A glutamate midway along an acidic helix stood out at this site, with aspartates about a turn to either side and a second helix nearby. The target was a response regulatory domain-containing protein, and the binder was a nanobody of 116 residues.

Target sequence: MSTGNAATLTGSRLPLKVLLIEDSAVIRESLSEALGSTGMLEVTGVAETADDAVRTLENDSFDAVIVDIQLRRGSGMDVLSYLHSKGMLEKLMAIVLTNYALATYRKRCQQLGVQHFFDKSLEFDRVIEVLDEFATGRQA

Starting nanobody: QLQLVESGGGLVQAGGSLRLSCTASGSTYFWGWFRQGPGKEREFVAVIFLYYGSTYYVDSVKGRFTISRDNAKNTLYLQMNSLKSEDTAVYYCAAKDYSFLAYLYWGKGTRVTVSS

Here is the predicted structure of the unmutated complex.
Amino acid sequence: MSTGNAATLTGSRLPLKVLLIEDSAVIRESLSEALGSTGMLEVTGVAETADDAVRTLENDSFDAVIVDIQLRRGSGMDVLSYLHSKGMLEKLMAIVLTNYALATYRKRCQQLGVQHFFDKSLEFDRVIEVLDEFATGRQA
Amino acid sequence: QLQLVESGGGLVQAGGSLRLSCTASGSTYFWGWFRQGPGKEREFVAVIFLYYGSTYYVDSVKGRFTISRDNAKNTLYLQMNSLKSEDTAVYYCAAKDYSFLAYLYWGKGTRVTVSS
Repeated sequence: MSTGNAATLTGSRLPLKVLLIEDSAVIRESLSEALGSTGMLEVTGVAETADDAVRTLENDSFDAVIVDIQLRRGSGMDVLSYLHSKGMLEKLMAIVLTNYALATYRKRCQQLGVQHFFDKSLEFDRVIEVLDEFATGRQA
Repeated sequence: QLQLVESGGGLVQAGGSLRLSCTASGSTYFWGWFRQGPGKEREFVAVIFLYYGSTYYVDSVKGRFTISRDNAKNTLYLQMNSLKSEDTAVYYCAAKDYSFLAYLYWGKGTRVTVSS
């Protein structure tokens, strides 16, 4: 049995579940690898369209969701509106990660109660740190 | 490749203090301390986050240990006060590198022995 890996922060606790709403396979793989590195978080769902994201949220539970505004079909804003209408933004952490980090989208997300809005090209590492901190606080 | 070098370990009597240091060769993220006592699994001790400077500690060290960082020296510290025999362990520094966020890097460790 290999023991070369570092000990995880959580020891034997189950990782928090993350849904990725992102249509780029390269971005999804990068996020999945970065989020999984401490053993505290695991990407357990993916969606490439707004409709698939809503269906996934209806059928499964998650501790956090990462939302891109621009999707293969539909908008991440529709998914955020869904989460808001169901009161889910009070129960899970929603993070917007997008190349469409326009002031109007920031304002609309803030009005829906989204606490974290990041530019994909400039702030990728901030998403990882926010989620690592979220997981650390839930398990410390 | 991020390199982490711990120092400051040693033998100390119960009730004493030690300060551990960890110098990093590059940018650090999720920067913290872990320890492994004799016959035990490695356990979390403390972590400090970059953006908000938030700190988290395992319950057994709260109020006795303080984590801090010096960005100019790219160094992480663990001030350990009121040491107990249960704190005897190899202490490891760990961090993520911005370039390889998928990997948690580890130092080789520094030994702390607390005598009764």

Every structure and binding outcome described here was predicted by computer, and none was measured. Numbering runs sequentially along each chain and follows no antibody scheme. Each step mutated the parent sequence, meaning the best nanobody up to that point.

The first step was L104M, at a leucine that only grazed the target's Ser37. By the model, the variant was far less likely to bind. It could not be placed reliably on the target, a result that so faint an original contact did not explain.

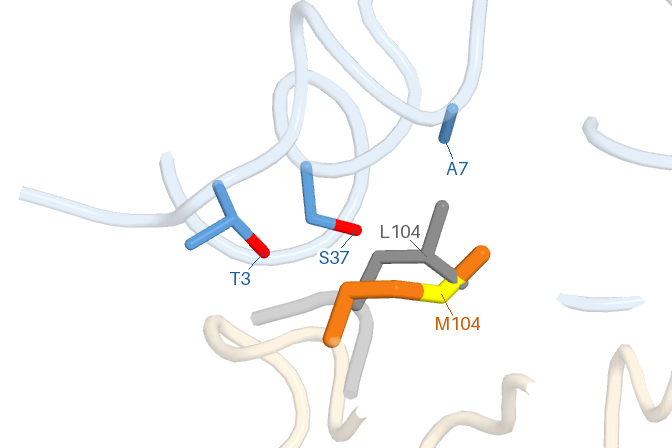
L104M near target Thr3, Ala7 and Ser37, with the old side chain gray, the new one orange and target residues blue. These views use one predicted model apiece and draw its polar contacts as dashes; the text counts only contacts that most of the models share.

F100N replaced a phenylalanine in the nanobody's third binding loop that had no lasting contact with the target. Binding became less likely in the model, and no dependable pose emerged. The ring may have supported the loop's shape.

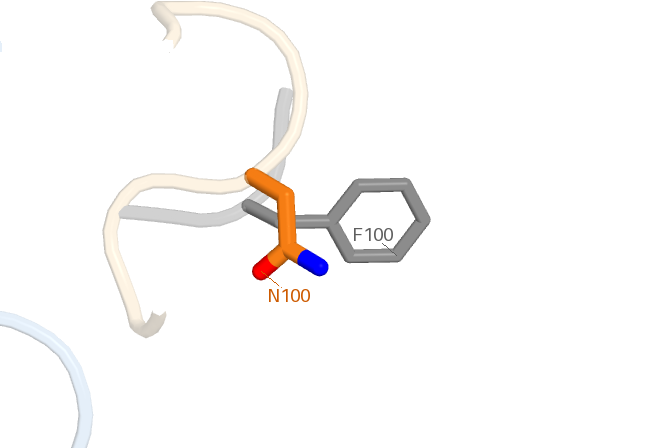
F100N, with no target residue near enough to be drawn.

Y29T shortened a tyrosine that lay against target Ile128 and Glu129 and hydrogen-bonded to their backbone. The model found this variant more likely to bind, and it became the parent sequence. Thr29 hydrogen-bonded to target Glu129, while the nanobody's Tyr98 gained a hydrogen bond to target Asp125. A small hydroxyl donor plausibly suited this acidic surface.

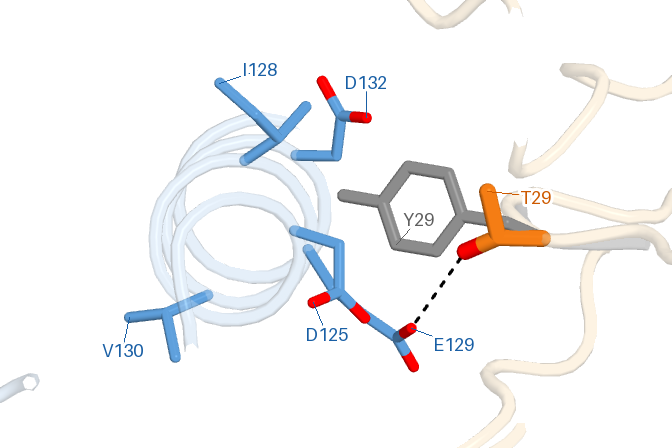
Y29T beside target Asp125, Ile128, Glu129 and Asp132.

The next step combined T29Y, Y51R and L104M. Thr29 had bonded to target Glu129, Tyr51 had rested on target Arg126 and Glu129 with a backbone hydrogen bond to the latter, and Leu104 had brushed target Gly4, Ser37 and Thr38. The combination was more likely to bind, by the model, and all three mutations were carried forward.

Arg51 formed a salt bridge with target Glu129, despite lying against the like-charged Arg126. The restored Tyr29 touched target Glu129 and hydrogen-bonded to Asp132, and Met104 settled on target Thr38. Charge pairing was a plausible benefit, though no mutation was isolated. L104M, harmful alone, was evidently tolerated in this company.

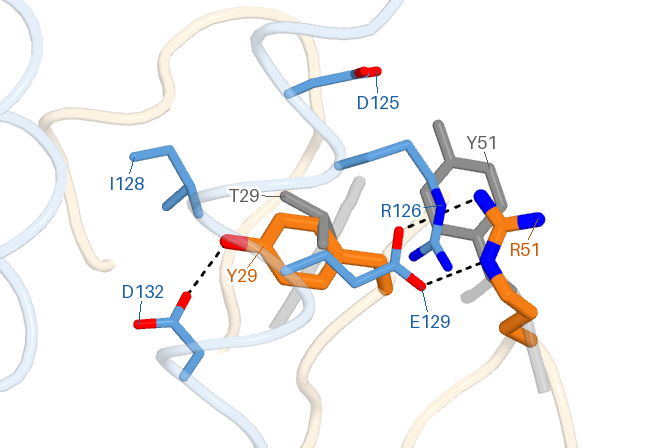
Y51R and T29Y among target Asp125, Arg126, Glu129 and Asp132.

W31M exchanged a tryptophan that made no consistent target contact. The result was a nanobody predicted to be less likely to bind. Met31 made none either, but the nanobody's Phe30, Val47 and Arg51 lost their packing against target Thr38, Thr136 and Glu129, respectively, while its Phe34 and Phe44 reached target Leu9. The tryptophan probably helped position its neighbors from within.

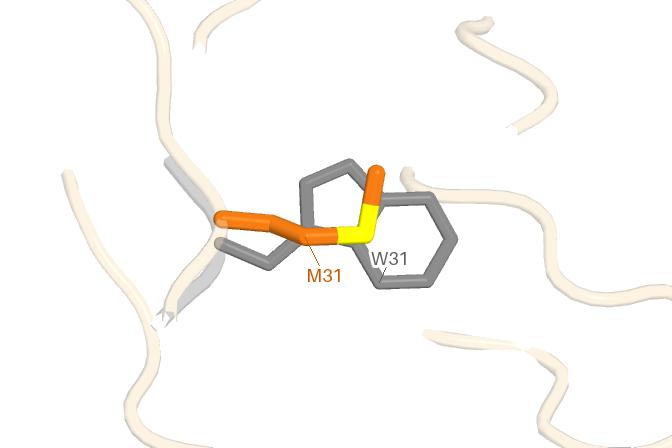
W31M, with no target residue within drawing range.

Y29W, Y56R and L101D came together. Tyr29 had engaged target Glu129 and Asp132. Tyr56 had hydrogen-bonded to target Glu133 and covered Thr136, Gly137 and Ala140. Leu101 had nestled against target Phe124, Asp125 and Ile128, its backbone bonded to Ser37. The model judged this variant far less likely to bind and gave it no reliable placement. A carboxylate facing a partly hydrophobic, partly acidic patch could have been costly, but the three effects were inseparable.

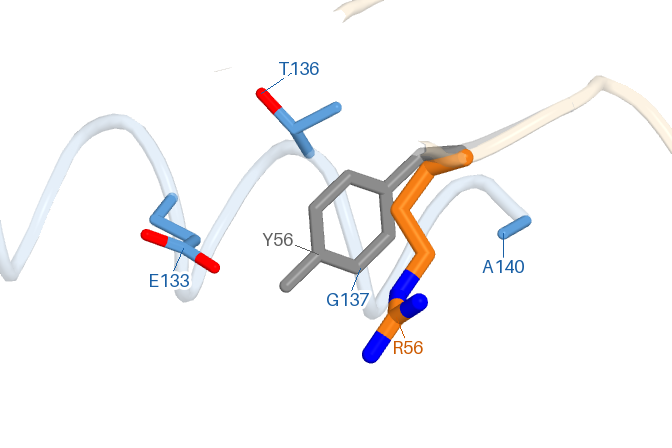
Y56R overlaid on the parent's pose, by target Glu133, Thr136, Gly137 and Ala140.

F30L, Y56Q and L101W altered two of the same positions, along with a phenylalanine that leaned on target Thr38. Predicted binding was far less likely, with no trustworthy pose. Losing the ring at 56 or crowding the site at 101 might each have contributed.

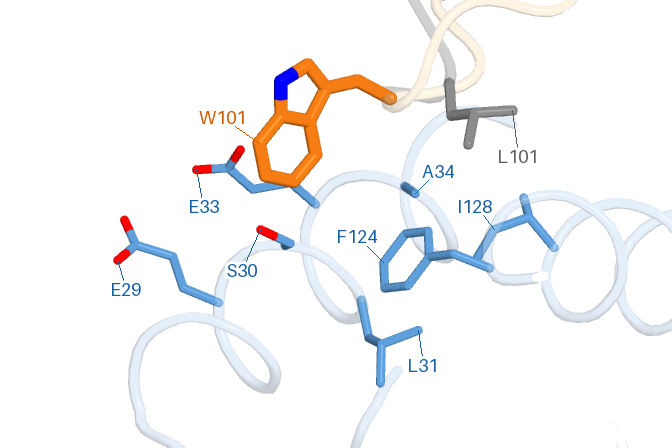
L101W overlaid on the parent's pose, near target Glu33, Ala34, Phe124 and Ile128.

F100N was then tried in the current parent sequence, where Phe100 still had no regular partner on the target. This time the variant was far less likely to bind, by the model. Asn100 found no partner, the nanobody's Leu101 lost its backbone bond to target Ser37, and its Tyr98 stopped packing against target Glu129. Those losses suggested that the phenylalanine organized the loop.

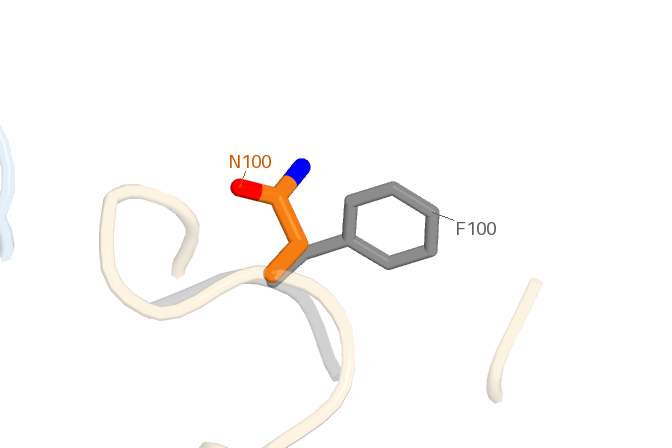
F100N, with no target residue close enough to appear.

F30M put a flexible chain in place of the ring resting on target Thr38. The model rated the variant more likely to bind, making it the new parent sequence. Met30 kept that contact and also reached target Asp132, although the nanobody's Arg51 lost packing against target Glu129 while retaining the salt bridge. Methionine's flexibility may have let it fit better between the two target segments.

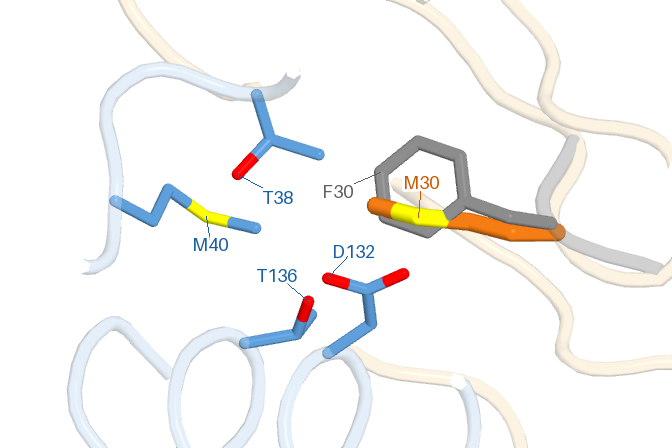
F30M among target Thr38, Met40, Asp132 and Thr136.

F49R, S54I and A102N followed. Phe49 had spanned target Asp132, Glu133 and Thr136, Ser54 had hydrogen-bonded to target Glu133, and Ala102 had touched target Glu33. Together they left the nanobody far less likely to bind in the model, and no credible complex formed. Added positive charge apparently could not make up for some mix of a lost ring, a lost hydroxyl and extra bulk.

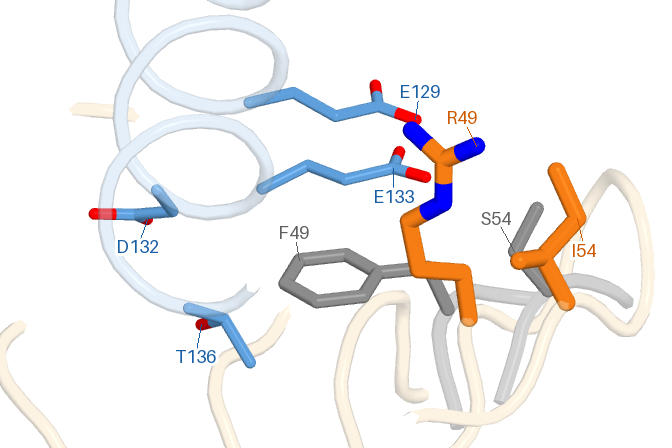
F49R and S54I overlaid on the parent's pose, by target Glu129, Asp132, Glu133 and Thr136.

Y29L replaced the tyrosine that lay on target Glu129 and hydrogen-bonded to Asp132. By the model, binding was far less likely. Leu29 held no stable contact and the nanobody shifted, its Tyr98 trading a hydrogen bond with target Glu129 for one with Asp132. Since both threonine and tyrosine had served here, the missing hydroxyl was a likely cause.

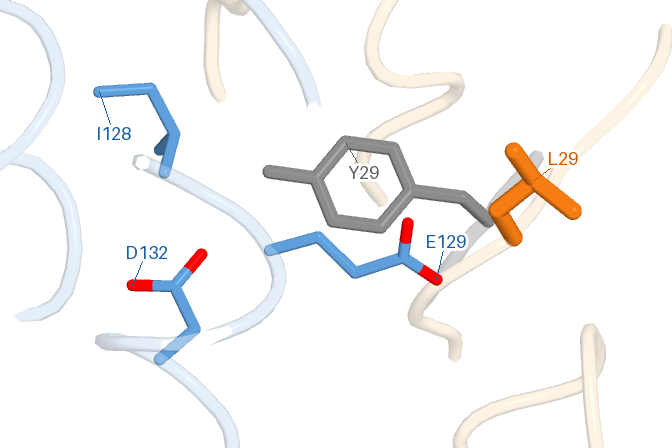
Y29L beside target Ile128, Glu129 and Asp132.

L101N changed only the leucine that contacted target Phe124, Asp125 and Ile128 and bonded through its backbone to Ser37. This variant came out less likely to bind in the prediction. Asn101 kept none of those contacts, and the nanobody's Phe100 moved onto target Asp125 and Ile128. The patch seemed to prefer a nonpolar partner, which the neighboring ring may have partly supplied.

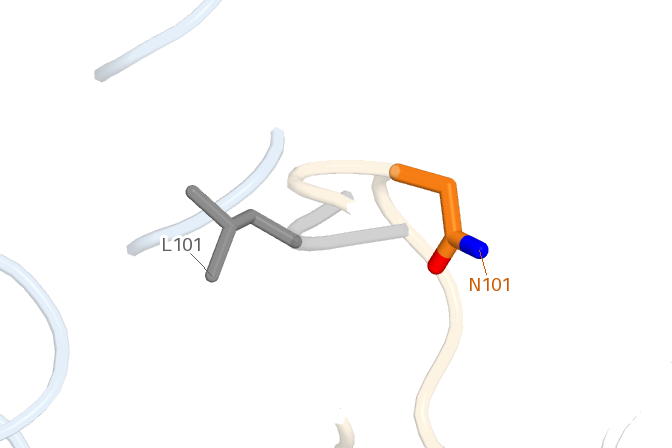
L101N, with the parent overlaid on the new pose and no target residue near enough to draw.

Another step joined F49Y, R51E and L101F. Phe49 had covered target Asp132, Glu133 and Thr136, Arg51 had paired with target Glu129, and Leu101 had occupied the patch around target Phe124. The modelled variant was far less likely to bind. Tyr49 added hydrogen bonds to target Thr136 and the Asp132 backbone, but Glu51 faced the like charge of target Glu129. Phe101 touched target Ser30 and Phe124 without the bond to Ser37. Repulsion and poorer loop fit may have outweighed the new bonds.

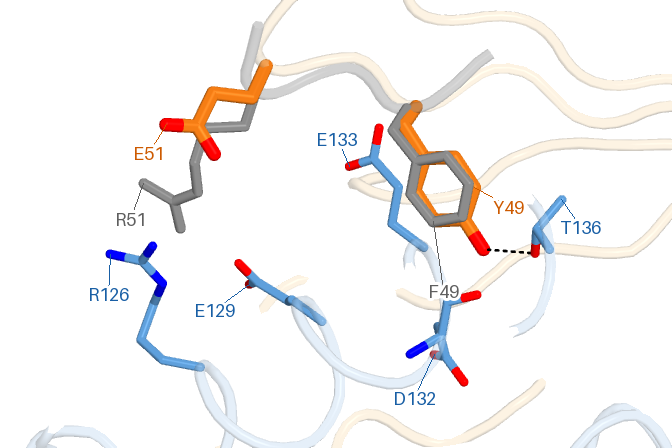
F49Y and R51E along target Arg126, Glu129, Asp132, Glu133 and Thr136.

V47N placed an amide where a framework valine met target Thr136. That made binding far less likely, according to the model. Asn47 hydrogen-bonded to the same threonine, while the nanobody's Met30 lost target Thr38. The polar bond was presumably a poor exchange for valine's nonpolar fit.

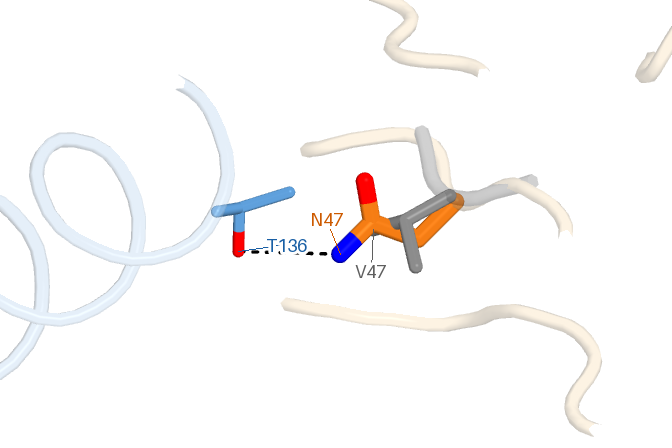
V47N next to target Thr136.

Y56L acted alone on the tyrosine that bonded to target Glu133 and stretched over Thr136, Gly137 and Ala140. The model considered the variant far less likely to bind and could not settle on a pose. Leucine offered neither a hydroxyl nor a flat ring, and either may have mattered at this end of the helix.

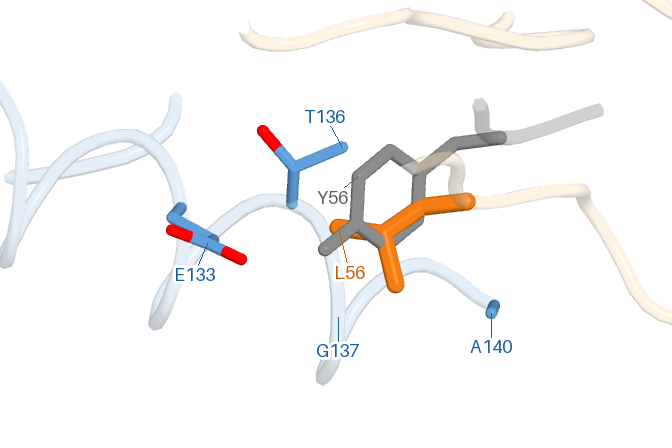
Y56L by target Glu133, Thr136, Gly137 and Ala140.

R51D reversed the charge of the arginine that lay against target Arg126 and bridged to Glu129. A far lower likelihood of binding was predicted. Asp51 sat close to target Glu129, and the nanobody's Tyr98 lost its packing against target Asp125. This single mutation supported the inference that an acid here was repelled.

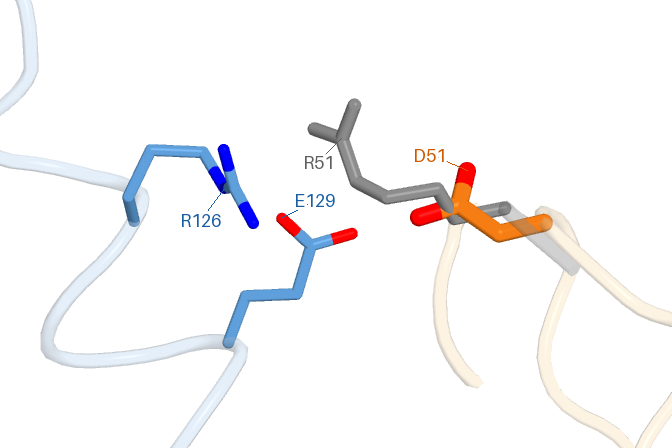
R51D near target Arg126 and Glu129.

L50I, L101P and Y103K were introduced together. Leu50 had no persistent contact, Leu101 held target Ser37, Phe124, Asp125 and Ile128, and Tyr103 skimmed target Ser37. By the model, the variant was less likely to bind. Ile50 and Lys103 behaved like their predecessors, whereas Pro101 retained only target Ile128. Proline's rigid ring and missing backbone NH could explain this, though it was not tested alone.

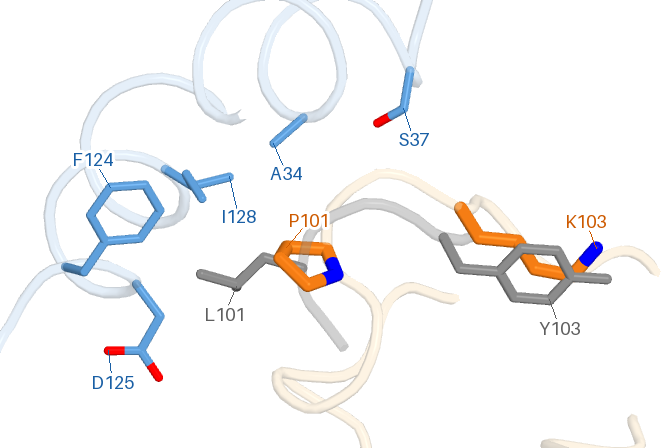
L101P and Y103K near target Ala34, Ser37, Phe124, Asp125 and Ile128.

A102G removed the methyl group that touched target Glu33. The nanobody became far less likely to bind in the model. Gly102 made a backbone hydrogen bond to target Ser37, but the nanobody's Val47, Tyr98 and Leu101 lost packing against target Thr136, Glu129 and Ile128, respectively. Glycine may have loosened the loop.

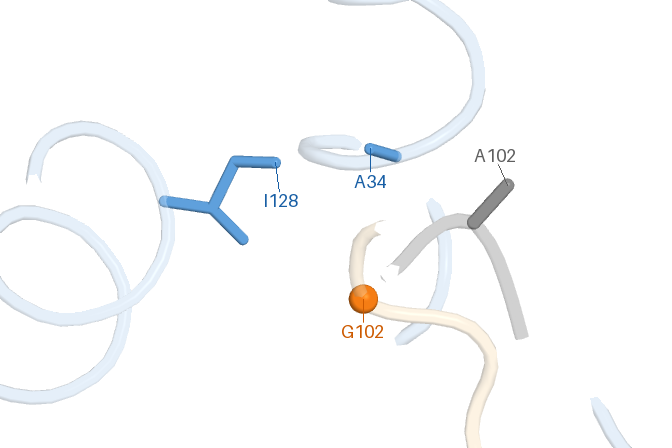
A102G near target Ala34 and Ile128, with the parent overlaid on the new pose.

The best design overall carried F30M, Y51R and L104M. By the model, it was far more likely to bind than the starting nanobody, and its interface was predicted with confidence.

Final nanobody: QLQLVESGGGLVQAGGSLRLSCTASGSTYMWGWFRQGPGKEREFVAVIFLRYGSTYYVDSVKGRFTISRDNAKNTLYLQMNSLKSEDTAVYYCAAKDYSFLAYMYWGKGTRVTVSS

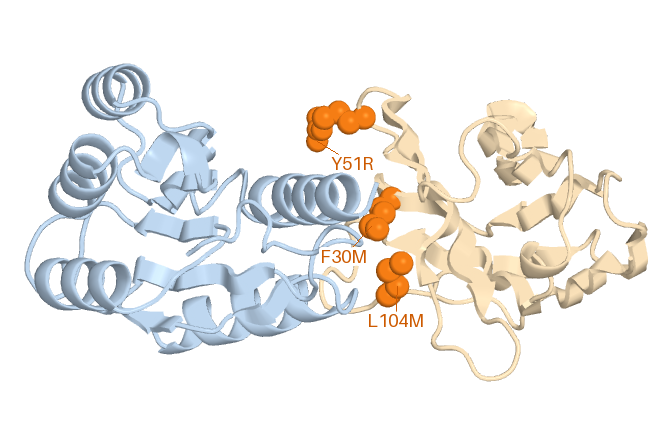
The whole final complex, with the target pale blue, the nanobody pale orange and side chains that differ from the start as orange spheres.

The predictions favored a binder that lined the target's acidic helix with hydrogen-bond donors and well-placed positive charges. The nanobody's Arg51 and Lys96 paired with target Glu129 and Asp132, respectively, and hydroxyls at binder positions 29, 54, 56 and 98 bonded along the same helix. Around these, the model favored close packing: Val47, Phe49 and Tyr56 over target Thr136, methionine at 30 against target Thr38, leucine at 101 against target Phe124 and Ile128, and alanine at 102 beside target Glu33.

The predictions disfavored an acid at binder position 51, leucine at 29 or 56, asparagine at 47 or 101, and glycine at 102. They also favored keeping the nanobody's Trp31 and Phe100, which appeared to support the interface without steadily touching the target.